# A minibinder against a *Pseudoalteromonas tunicata* orphan protein

The binder covered a mostly helical surface on a putative orphan protein from *Pseudoalteromonas tunicata*, where phenylalanine, methionine and leucine side chains lay beside acidic residues. The 74-residue minibinder met it with its second and third helices. All structures and binding outcomes here are predictions from modelled interfaces, not measurements.

Target sequence: MDRRTLLKKIVLFDKPEEAFCELGNFARLSKEDALLVDKNILCDVLTLYLNQQITDEDLKDWAAFVECNDEINCTLIEDFIFALANNEMIGGINSNSIVLMLTLCK

Starting binder: MSAKQKRGQEIKDEIQRRLDESGLDEAPVEMMTTRGNVIADNADDMSEEFIERAGEAGLGLLQLFIEHHEAANN

Predicted complex (target, then binder):
Amino acid sequence: MDRRTLLKKIVLFDKPEEAFCELGNFARLSKEDALLVDKNILCDVLTLYLNQQITDEDLKDWAAFVECNDEINCTLIEDFIFALANNEMIGGINSNSIVLMLTLCK
Amino acid sequence: MSAKQKRGQEIKDEIQRRLDESGLDEAPVEMMTTRGNVIADNADDMSEEFIERAGEAGLGLLQLFIEHHEAANN
């Protein structure tokens, strides 16, 4: 298990509490080695919301975490990340807004 | 009008101008119109850096909607 794998578990909501507890055991990733969070991961996370496996608050917190973490590279999806972290600008996180975002993730 | 209010209004106007030319469906139009309104209505409560980032993200998202729409028509 390495730090990149732990970050990916956190980003995908795969037992994130356990992964957070273990992060301190590994050296931080450099900017060049940052975890890439792309449209594929975004699509998976938006699907978790639509399947009611995470809440709108979880999705907002996810976006803020991804945006603020120096070990995560979200440049390919940064406009989506901004919208989710500041979701009042899209009328809130709800089924309608997230379905629209999913149409763009293909 | 303050400098921030003016900048927020400029961003809203640019979003609206692109929307008017776009032919997008009602749902993306409503989402992007909401974004323009929020930026313009709240610009004085934002930092200048945040206003610019919000504008860039909004125009970027709008461009993705436009490209998706154009691909669906080809």
């Amino acid at each position: 298990m390495d730090r990149r794998t732990l970050l990916k578990k956190i980003v995908l909501f795969d037992k994130p509490e356990e992964a957070f507890c273990e992060l301190g055991n590994f050296a931080r990733l450099s900017k060049e080695d940052a975890l890439l969070v792309d449209k594929n991961i975004l699509c998976d996370v938006l699907t978790l919301y639509l399947n009611q496996q995470i809440t709108d608050e979880d999705l907002k917190d996810w976006a803020a975490f991804v945006e603020c973490n120096d070990e995560i590279n979200c440049t390919l999806i940064e406009d989506f990340i901004f919208a989710l972290a500041n979701n009042e600008m899209i009328g809130g996180i709800n089924s309608n807004s997230i379905v629209l975002m999913l149409t763009l993730c293909k | 009008m303050s400098a921030k209010q003016k900048r927020g209004q400029e961003i809203k106007d640019e979003i609206q101008r692109r929307l008017d030319e776009s032919g997008l469906d009602e749902a993306p139009v409503e989402m992007m119109t909401t974004r323009g309104n929020v930026i313009a209505d709240n610009a004085d409560d934002m930092s200048e850096e945040f206003i610019e980032r919000a504008g860039e993200a909004g125009l970027g998202l709008l461009q993705l909607f436009i490209e998706h729409h154009e691909a669906a028509n080809n």

Binder helix 2 ran from the target's Leu100 toward Ile90 and Met89. Helix 3 crossed the target's Phe82, Asp79 and Phe80 to reach Leu104. Each step mutated the binder and was compared with the best design so far.

## Helix 3 and the Met89 side of the site

The first step combined Leu59→Phe and Leu64→Arg in helix 3. Leu59 had no stable contact with the target, while Leu64 lay against the target's Phe80 and Leu104. The modelled interface improved greatly, and both mutations were carried forward.

Arg64 kept those hydrophobic contacts and added a salt bridge to target Asp79 and a hydrogen bond to the backbone of target Leu76, despite the like charge of target Lys39 nearby. The backbone of binder Leu61 also gained a hydrogen bond to Asp79. Since Phe59 made no stable contact, arginine is the likelier cause, though this step did not separate them.

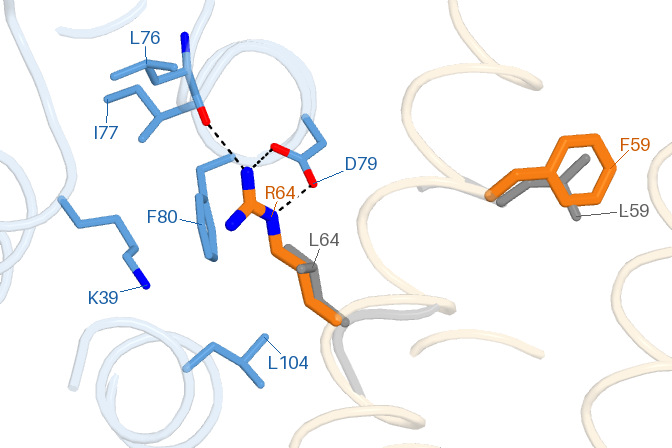
Leu64→Arg and Leu59→Phe, with old side chains in gray, new ones in orange, and target residues including Leu76, Asp79, Phe80 and Leu104 in blue. Only one of the repeated predictions is pictured each time, with dashes for its possible hydrogen bonds; the description keeps to bonds found in a majority of the models.

Phe50→Trp enlarged a helix 3 ring that rested on the target's Phe82, Asn86 and Met89. The calculation strongly disfavored it. Trp50 still touched Phe82 and Met89 and now hydrogen-bonded to Asn86, so the contacts do not explain the loss; the larger indole may have fitted less comfortably.

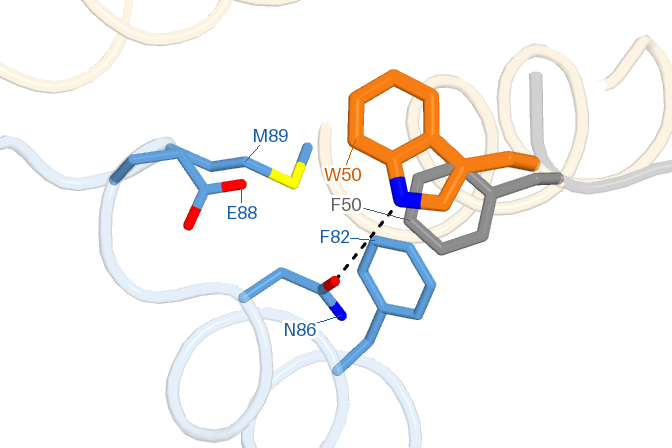
Phe50→Trp beside target Phe82, Asn86 and Met89.

Next came Ile39→Leu in helix 2 with Met46→Ile in the following loop. Both original residues only grazed target Met89. The modelled interface deteriorated. Leu39 made firmer contact with Met89, but Ile46 had no stable contact, and binder Val38 lost touch with target Glu88. Neither mutation can be blamed individually.

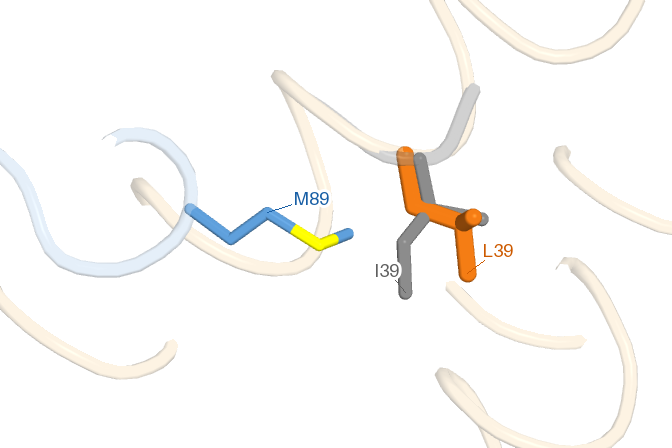
Ile39→Leu next to target Met89.

Val38→Leu lengthened a helix 2 side chain that sat against the target's Glu88 and Met89. This was disfavored by the calculation. Leucine reached both residues, but the backbone-to-backbone hydrogen bond between binder Arg35 and Met89 disappeared. The longer side chain may have held the two main chains apart.

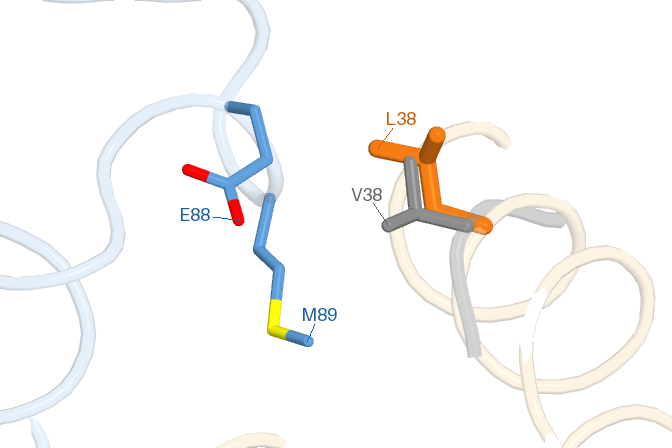
Val38→Leu with target Glu88 and Met89.

## Contacts along both helices

Leu61→Ala trimmed the helix 3 residue that covered target Phe80 and hydrogen-bonded through its backbone to Asp79. The modelled interface deteriorated sharply, and the binder could no longer be placed with confidence. Alanine can make the same backbone bond, so the probable cause was the loss of hydrophobic bulk over Phe80.

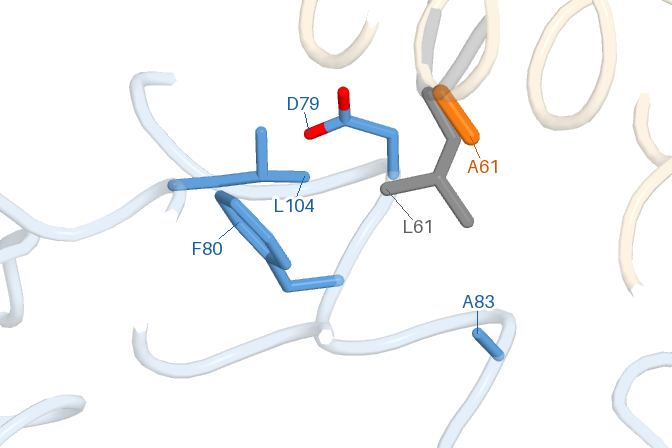
Leu61→Ala, superimposed on the earlier design's pose, with target Asp79, Phe80, Ala83 and Leu104.

Early in helix 2, Pro28 leaned on target Leu100, and the next step tried Pro28→Leu. The calculation came down heavily against it and gave no reliable binding arrangement. Proline is compact and suits the first turn of a helix, so leucine may have disturbed either the fit or the local backbone.

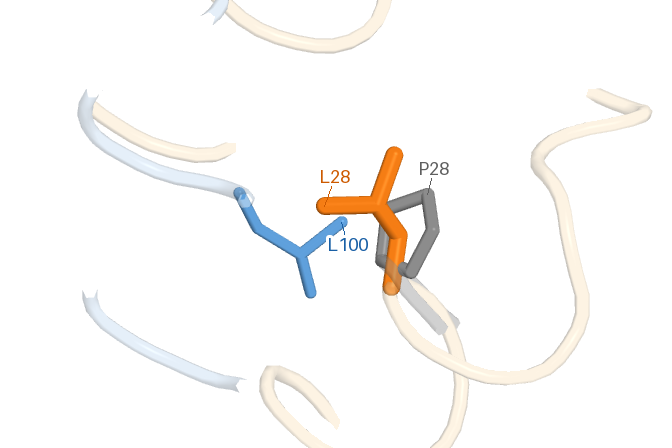
Pro28→Leu beside target Leu100.

Arg64→Lys kept the charge of the residue that engaged the target's Asp79, Leu76 backbone, Phe80 and Leu104. The result was a large deterioration of the modelled interface. Lysine retained the salt bridge and the contacts with Phe80 and Leu104, but the bond to Leu76 was lost, as was binder Leu61's bond to Asp79. Charge alone seemed insufficient: arginine's broad guanidinium group can serve several acceptors over a wider span than lysine's amine.

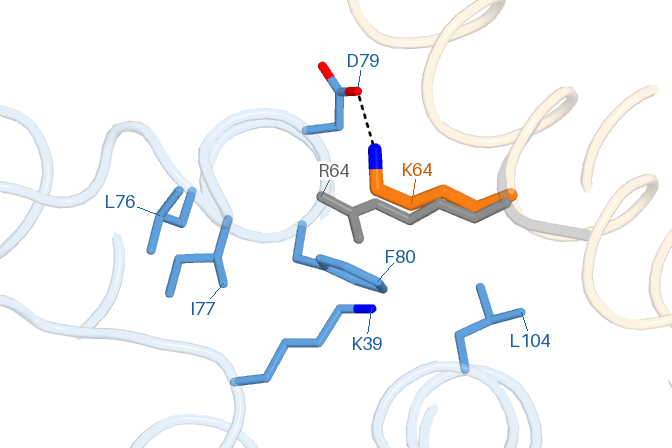
Arg64→Lys among target Lys39, Leu76, Asp79, Phe80 and Leu104.

Val38→Lys put a positive charge where valine had touched the target's Glu88 and Met89. It was strongly disfavored. No salt bridge formed with Glu88, and lysine touched only Met89. As with leucine, a longer side chain appeared to suit this spot less well than compact valine.

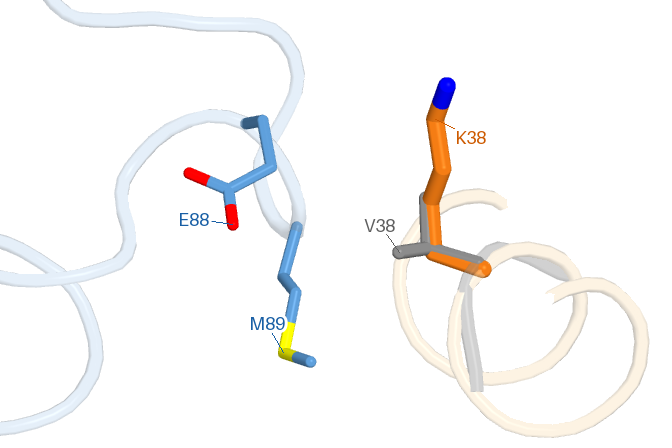
Val38→Lys near target Glu88 and Met89.

In helix 3, Ala54→Ile replaced a methyl group nestled against the target's Phe82 and Met89. The modelled interface deteriorated severely, leaving the binder's position uncertain. There was probably too little room for a bulky side chain branched so close to the backbone.

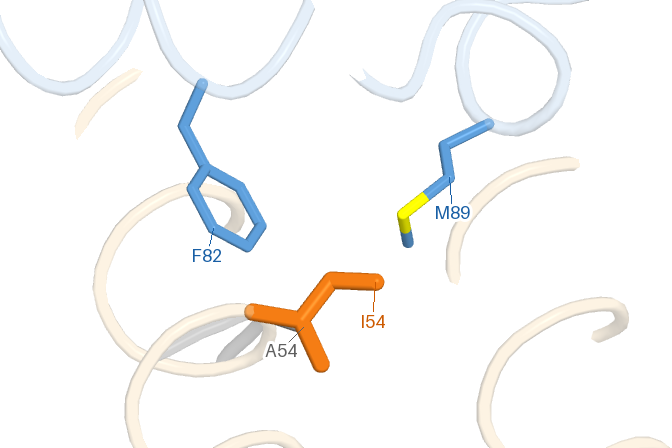
Ala54→Ile facing target Phe82 and Met89.

Arg64→His substituted a short ring for the arginine that reached from the target's Phe80 and Leu104 to Asp79 and Leu76. The calculation disfavored this by a wide margin. Histidine touched only Phe80, and binder Leu61 again lost its bond to Asp79. Shorter and mostly uncharged, histidine presumably could not support the polar network.

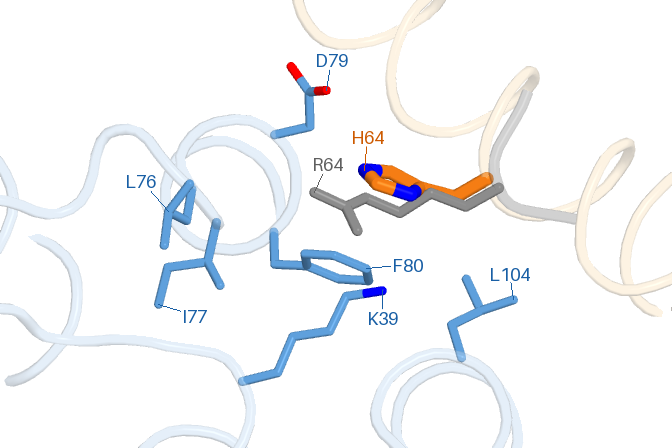
Arg64→His with target Leu76, Asp79, Phe80 and Leu104.

Thr34→Asn changed a helix 2 residue that lightly brushed the target from Glu88 to Gly91. The modelled interface deteriorated. Asn34 made a hydrogen bond to the Glu88 backbone, but binder Arg35 lost its backbone bond to Met89 and binder Val38 its contact with Glu88. The new bond apparently came at the expense of the neighbors' fit.

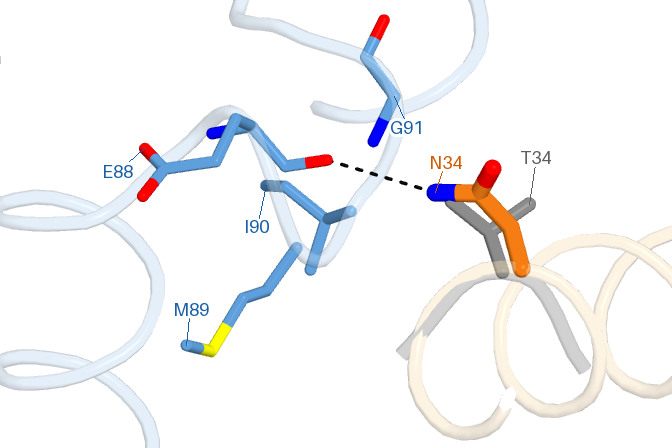
Thr34→Asn beside target Glu88, Met89, Ile90 and Gly91.

Ala57→Arg and Leu61→Ile were made together in helix 3. Ala57 lay against the target's Asp79 and Phe82, while Leu61 covered Phe80 and bonded to Asp79. The pair was heavily disfavored, and no dependable pose emerged. Arginine may have crowded a close approach, or isoleucine may have had the wrong shape for Phe80; the step could not distinguish these.

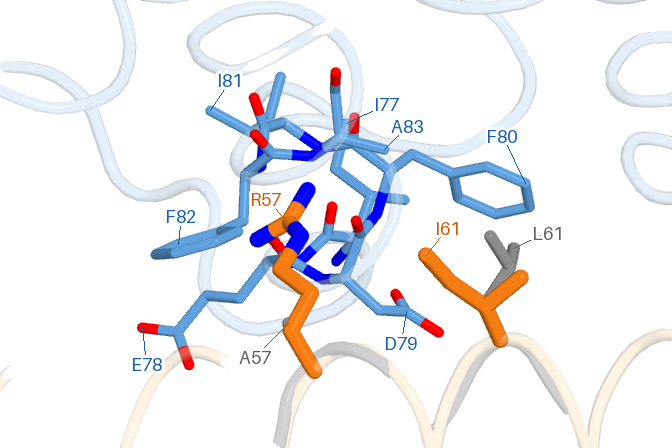
Ala57→Arg and Leu61→Ile, superimposed on the earlier design's pose, with target Asp79, Phe80 and Phe82.

## Helix 2 near target Ile90

Met31→Trp brought a large ring to a position touching the target's Ile90, Ser97 and Leu100. The modelled interface scarcely changed, and methionine stayed. Trp31 exchanged Ile90 for target Met101, and binder Leu61 gained contact with Asp79. Meanwhile binder Pro28 lost Leu100, Val38 lost Glu88, and Arg35 lost its backbone bond to Met89. Gains and losses seem to have cancelled, so losing that bond did not always carry a net cost.

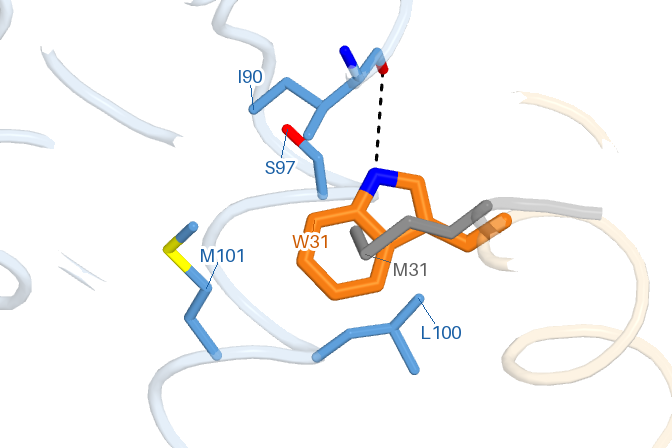
Met31→Trp with target Ile90, Ser97, Leu100 and Met101.

Thr34→Phe tried an aromatic ring where threonine skimmed target residues Glu88 to Gly91. A steep deterioration of the modelled interface followed. Phe34 lay against Met89, Ile90 and Gly91, yet binder Arg35 and Val38 suffered the same losses as with Asn34. Both replacements probably nudged helix 2 out of its preferred seat.

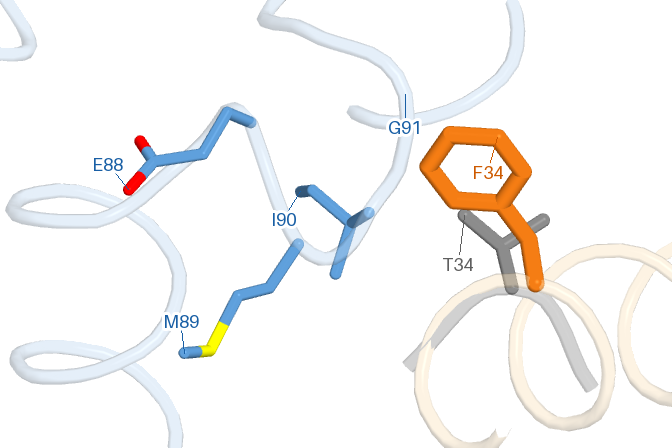
Thr34→Phe against target Met89, Ile90 and Gly91.

## Around target Asp79, Phe82 and Leu100

Gly60→Ala added a methyl group in helix 3, where glycine had only marginal contact with target Asp79. The calculation favored it, and it joined the best design so far. Ala60 settled against Asp79 with no contacts lost elsewhere. It likely filled a small gap, and alanine's greater helix propensity may also have helped.

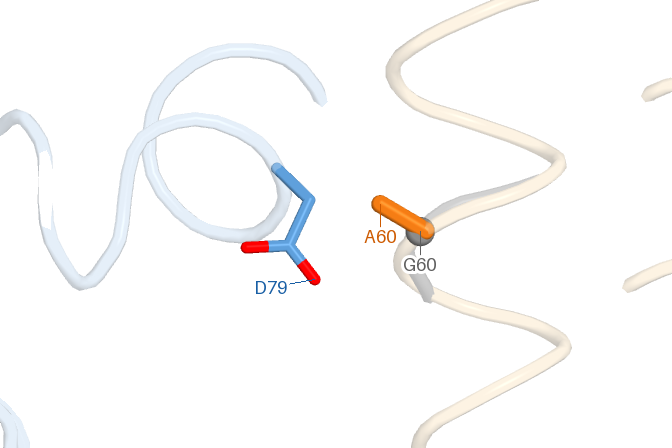
Gly60→Ala next to target Asp79.

Arg35→Phe altered the helix 2 residue that lay along target Met89 and shared a backbone hydrogen bond with it. The modelled interface improved, and the mutation was kept. Phe35 preserved both interactions and also reached the target's Phe82 and Ile90. An aromatic ring plausibly suited this hydrophobic cluster better than a charged side chain.

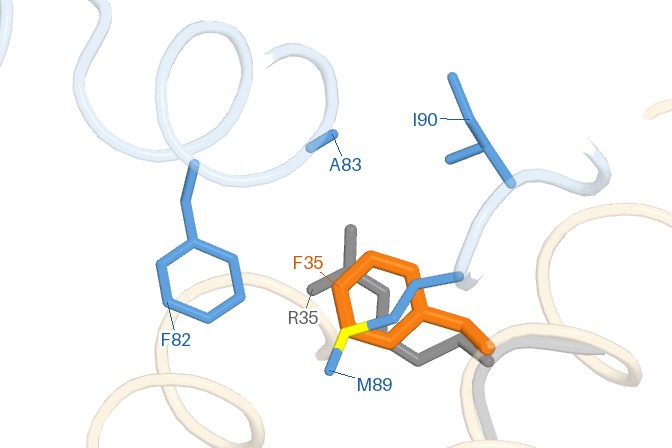
Arg35→Phe among target Phe82, Ala83, Met89 and Ile90.

Val38→Leu was then paired with Ala54→Leu. Val38 had touched the target's Glu88 and Met89, and Ala54 its Phe82 and Met89. The combination was disfavored. Leu54 kept both partners, but Leu38 kept only Met89. Binder Phe35 lost Phe82 and its backbone bond, and binder Phe50 lost Met89. This suggests crowding around Met89, although Val38→Leu had already been disfavored alone, so the share of Leu54 is unclear.

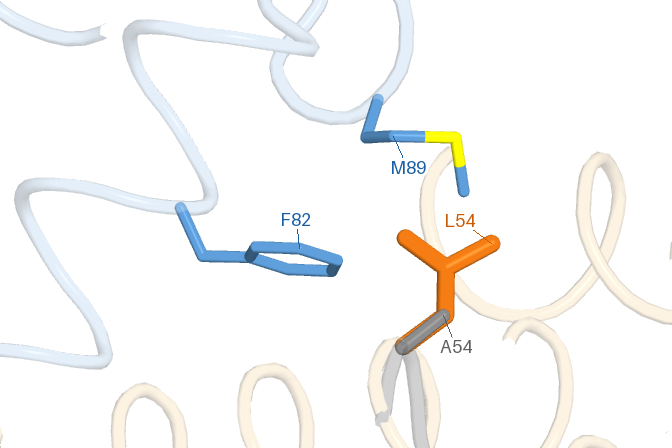
Ala54→Leu with target Phe82 and Met89.

Ala27→Ser added a hydroxyl to a helix 2 residue resting on target Leu100. The calculation was essentially indifferent, and alanine was retained. Serine made the same contact, suggesting that either small side chain could serve at this edge of the site.

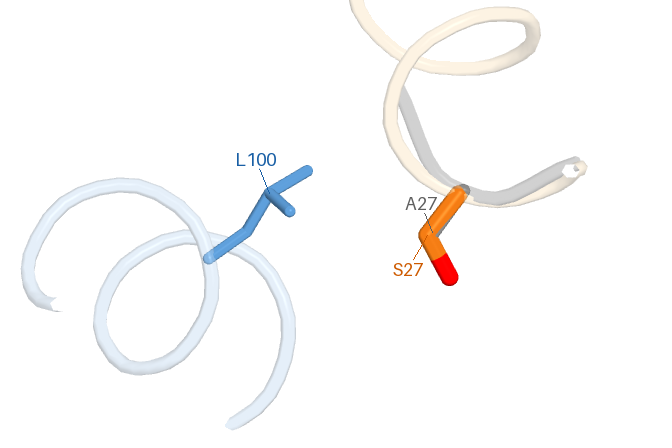
Ala27→Ser beside target Leu100.

Phe35→Trp enlarged the ring that sat among the target's Phe82, Met89 and Ile90, with its backbone bonded to Met89. The modelled interface stayed about level, so phenylalanine remained. Trp35 kept these interactions and added target Ala83, while binder Ala54 lost contact with Met89. The extra bulk appeared to be accommodated without net benefit.

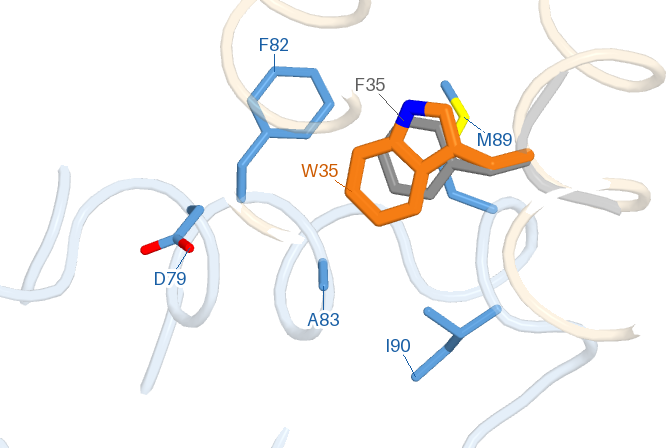
Phe35→Trp among target Phe82, Ala83, Met89 and Ile90.

## What the target wants from a binder

The best design overall carried Arg35→Phe, Leu59→Phe, Gly60→Ala and Leu64→Arg. Its modelled interface was confidently predicted and greatly improved over the start.

Final binder: MSAKQKRGQEIKDEIQRRLDESGLDEAPVEMMTTFGNVIADNADDMSEEFIERAGEAGFALLQRFIEHHEAANN

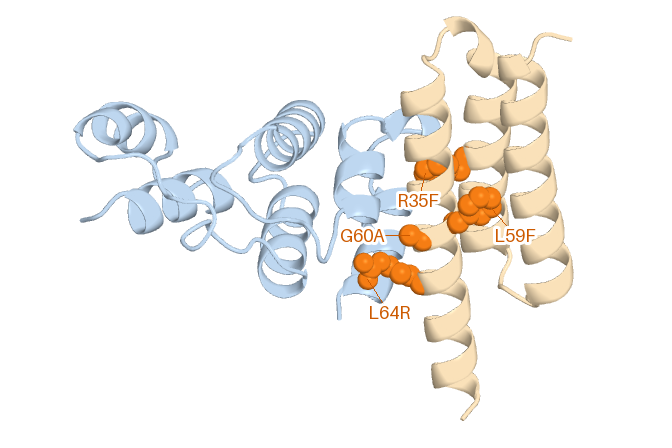
The final complex, with the target in pale blue, the binder in pale orange, and side chains that differ from the start as orange spheres.

Around the target's Asp79 and Phe80, the predictions favor arginine at binder position 64, where it both pairs with the acid and bonds to the Leu76 backbone; lysine and histidine were poor substitutes. They also favor leucine at 61 to cover Phe80 and alanine at 60 to fit against Asp79. Phe59 was never tested alone.

At the target's Phe82, Met89 and Ile90, they favor an aromatic ring at binder position 35, either phenylalanine or tryptophan, with phenylalanine at 50 and compact residues nearby: Thr34, Val38 and Ala54. Toward target Leu100, they favor proline at binder position 28, while accepting alanine or serine at 27 and methionine or tryptophan at 31.

The predictions argue against shrinking binder Leu61 or enlarging binder positions 28, 34, 38, 50 and 54. A new hydrogen bond or hydrophobic contact was no guarantee of a better modelled interface. The favored changes added interactions while largely preserving those already there.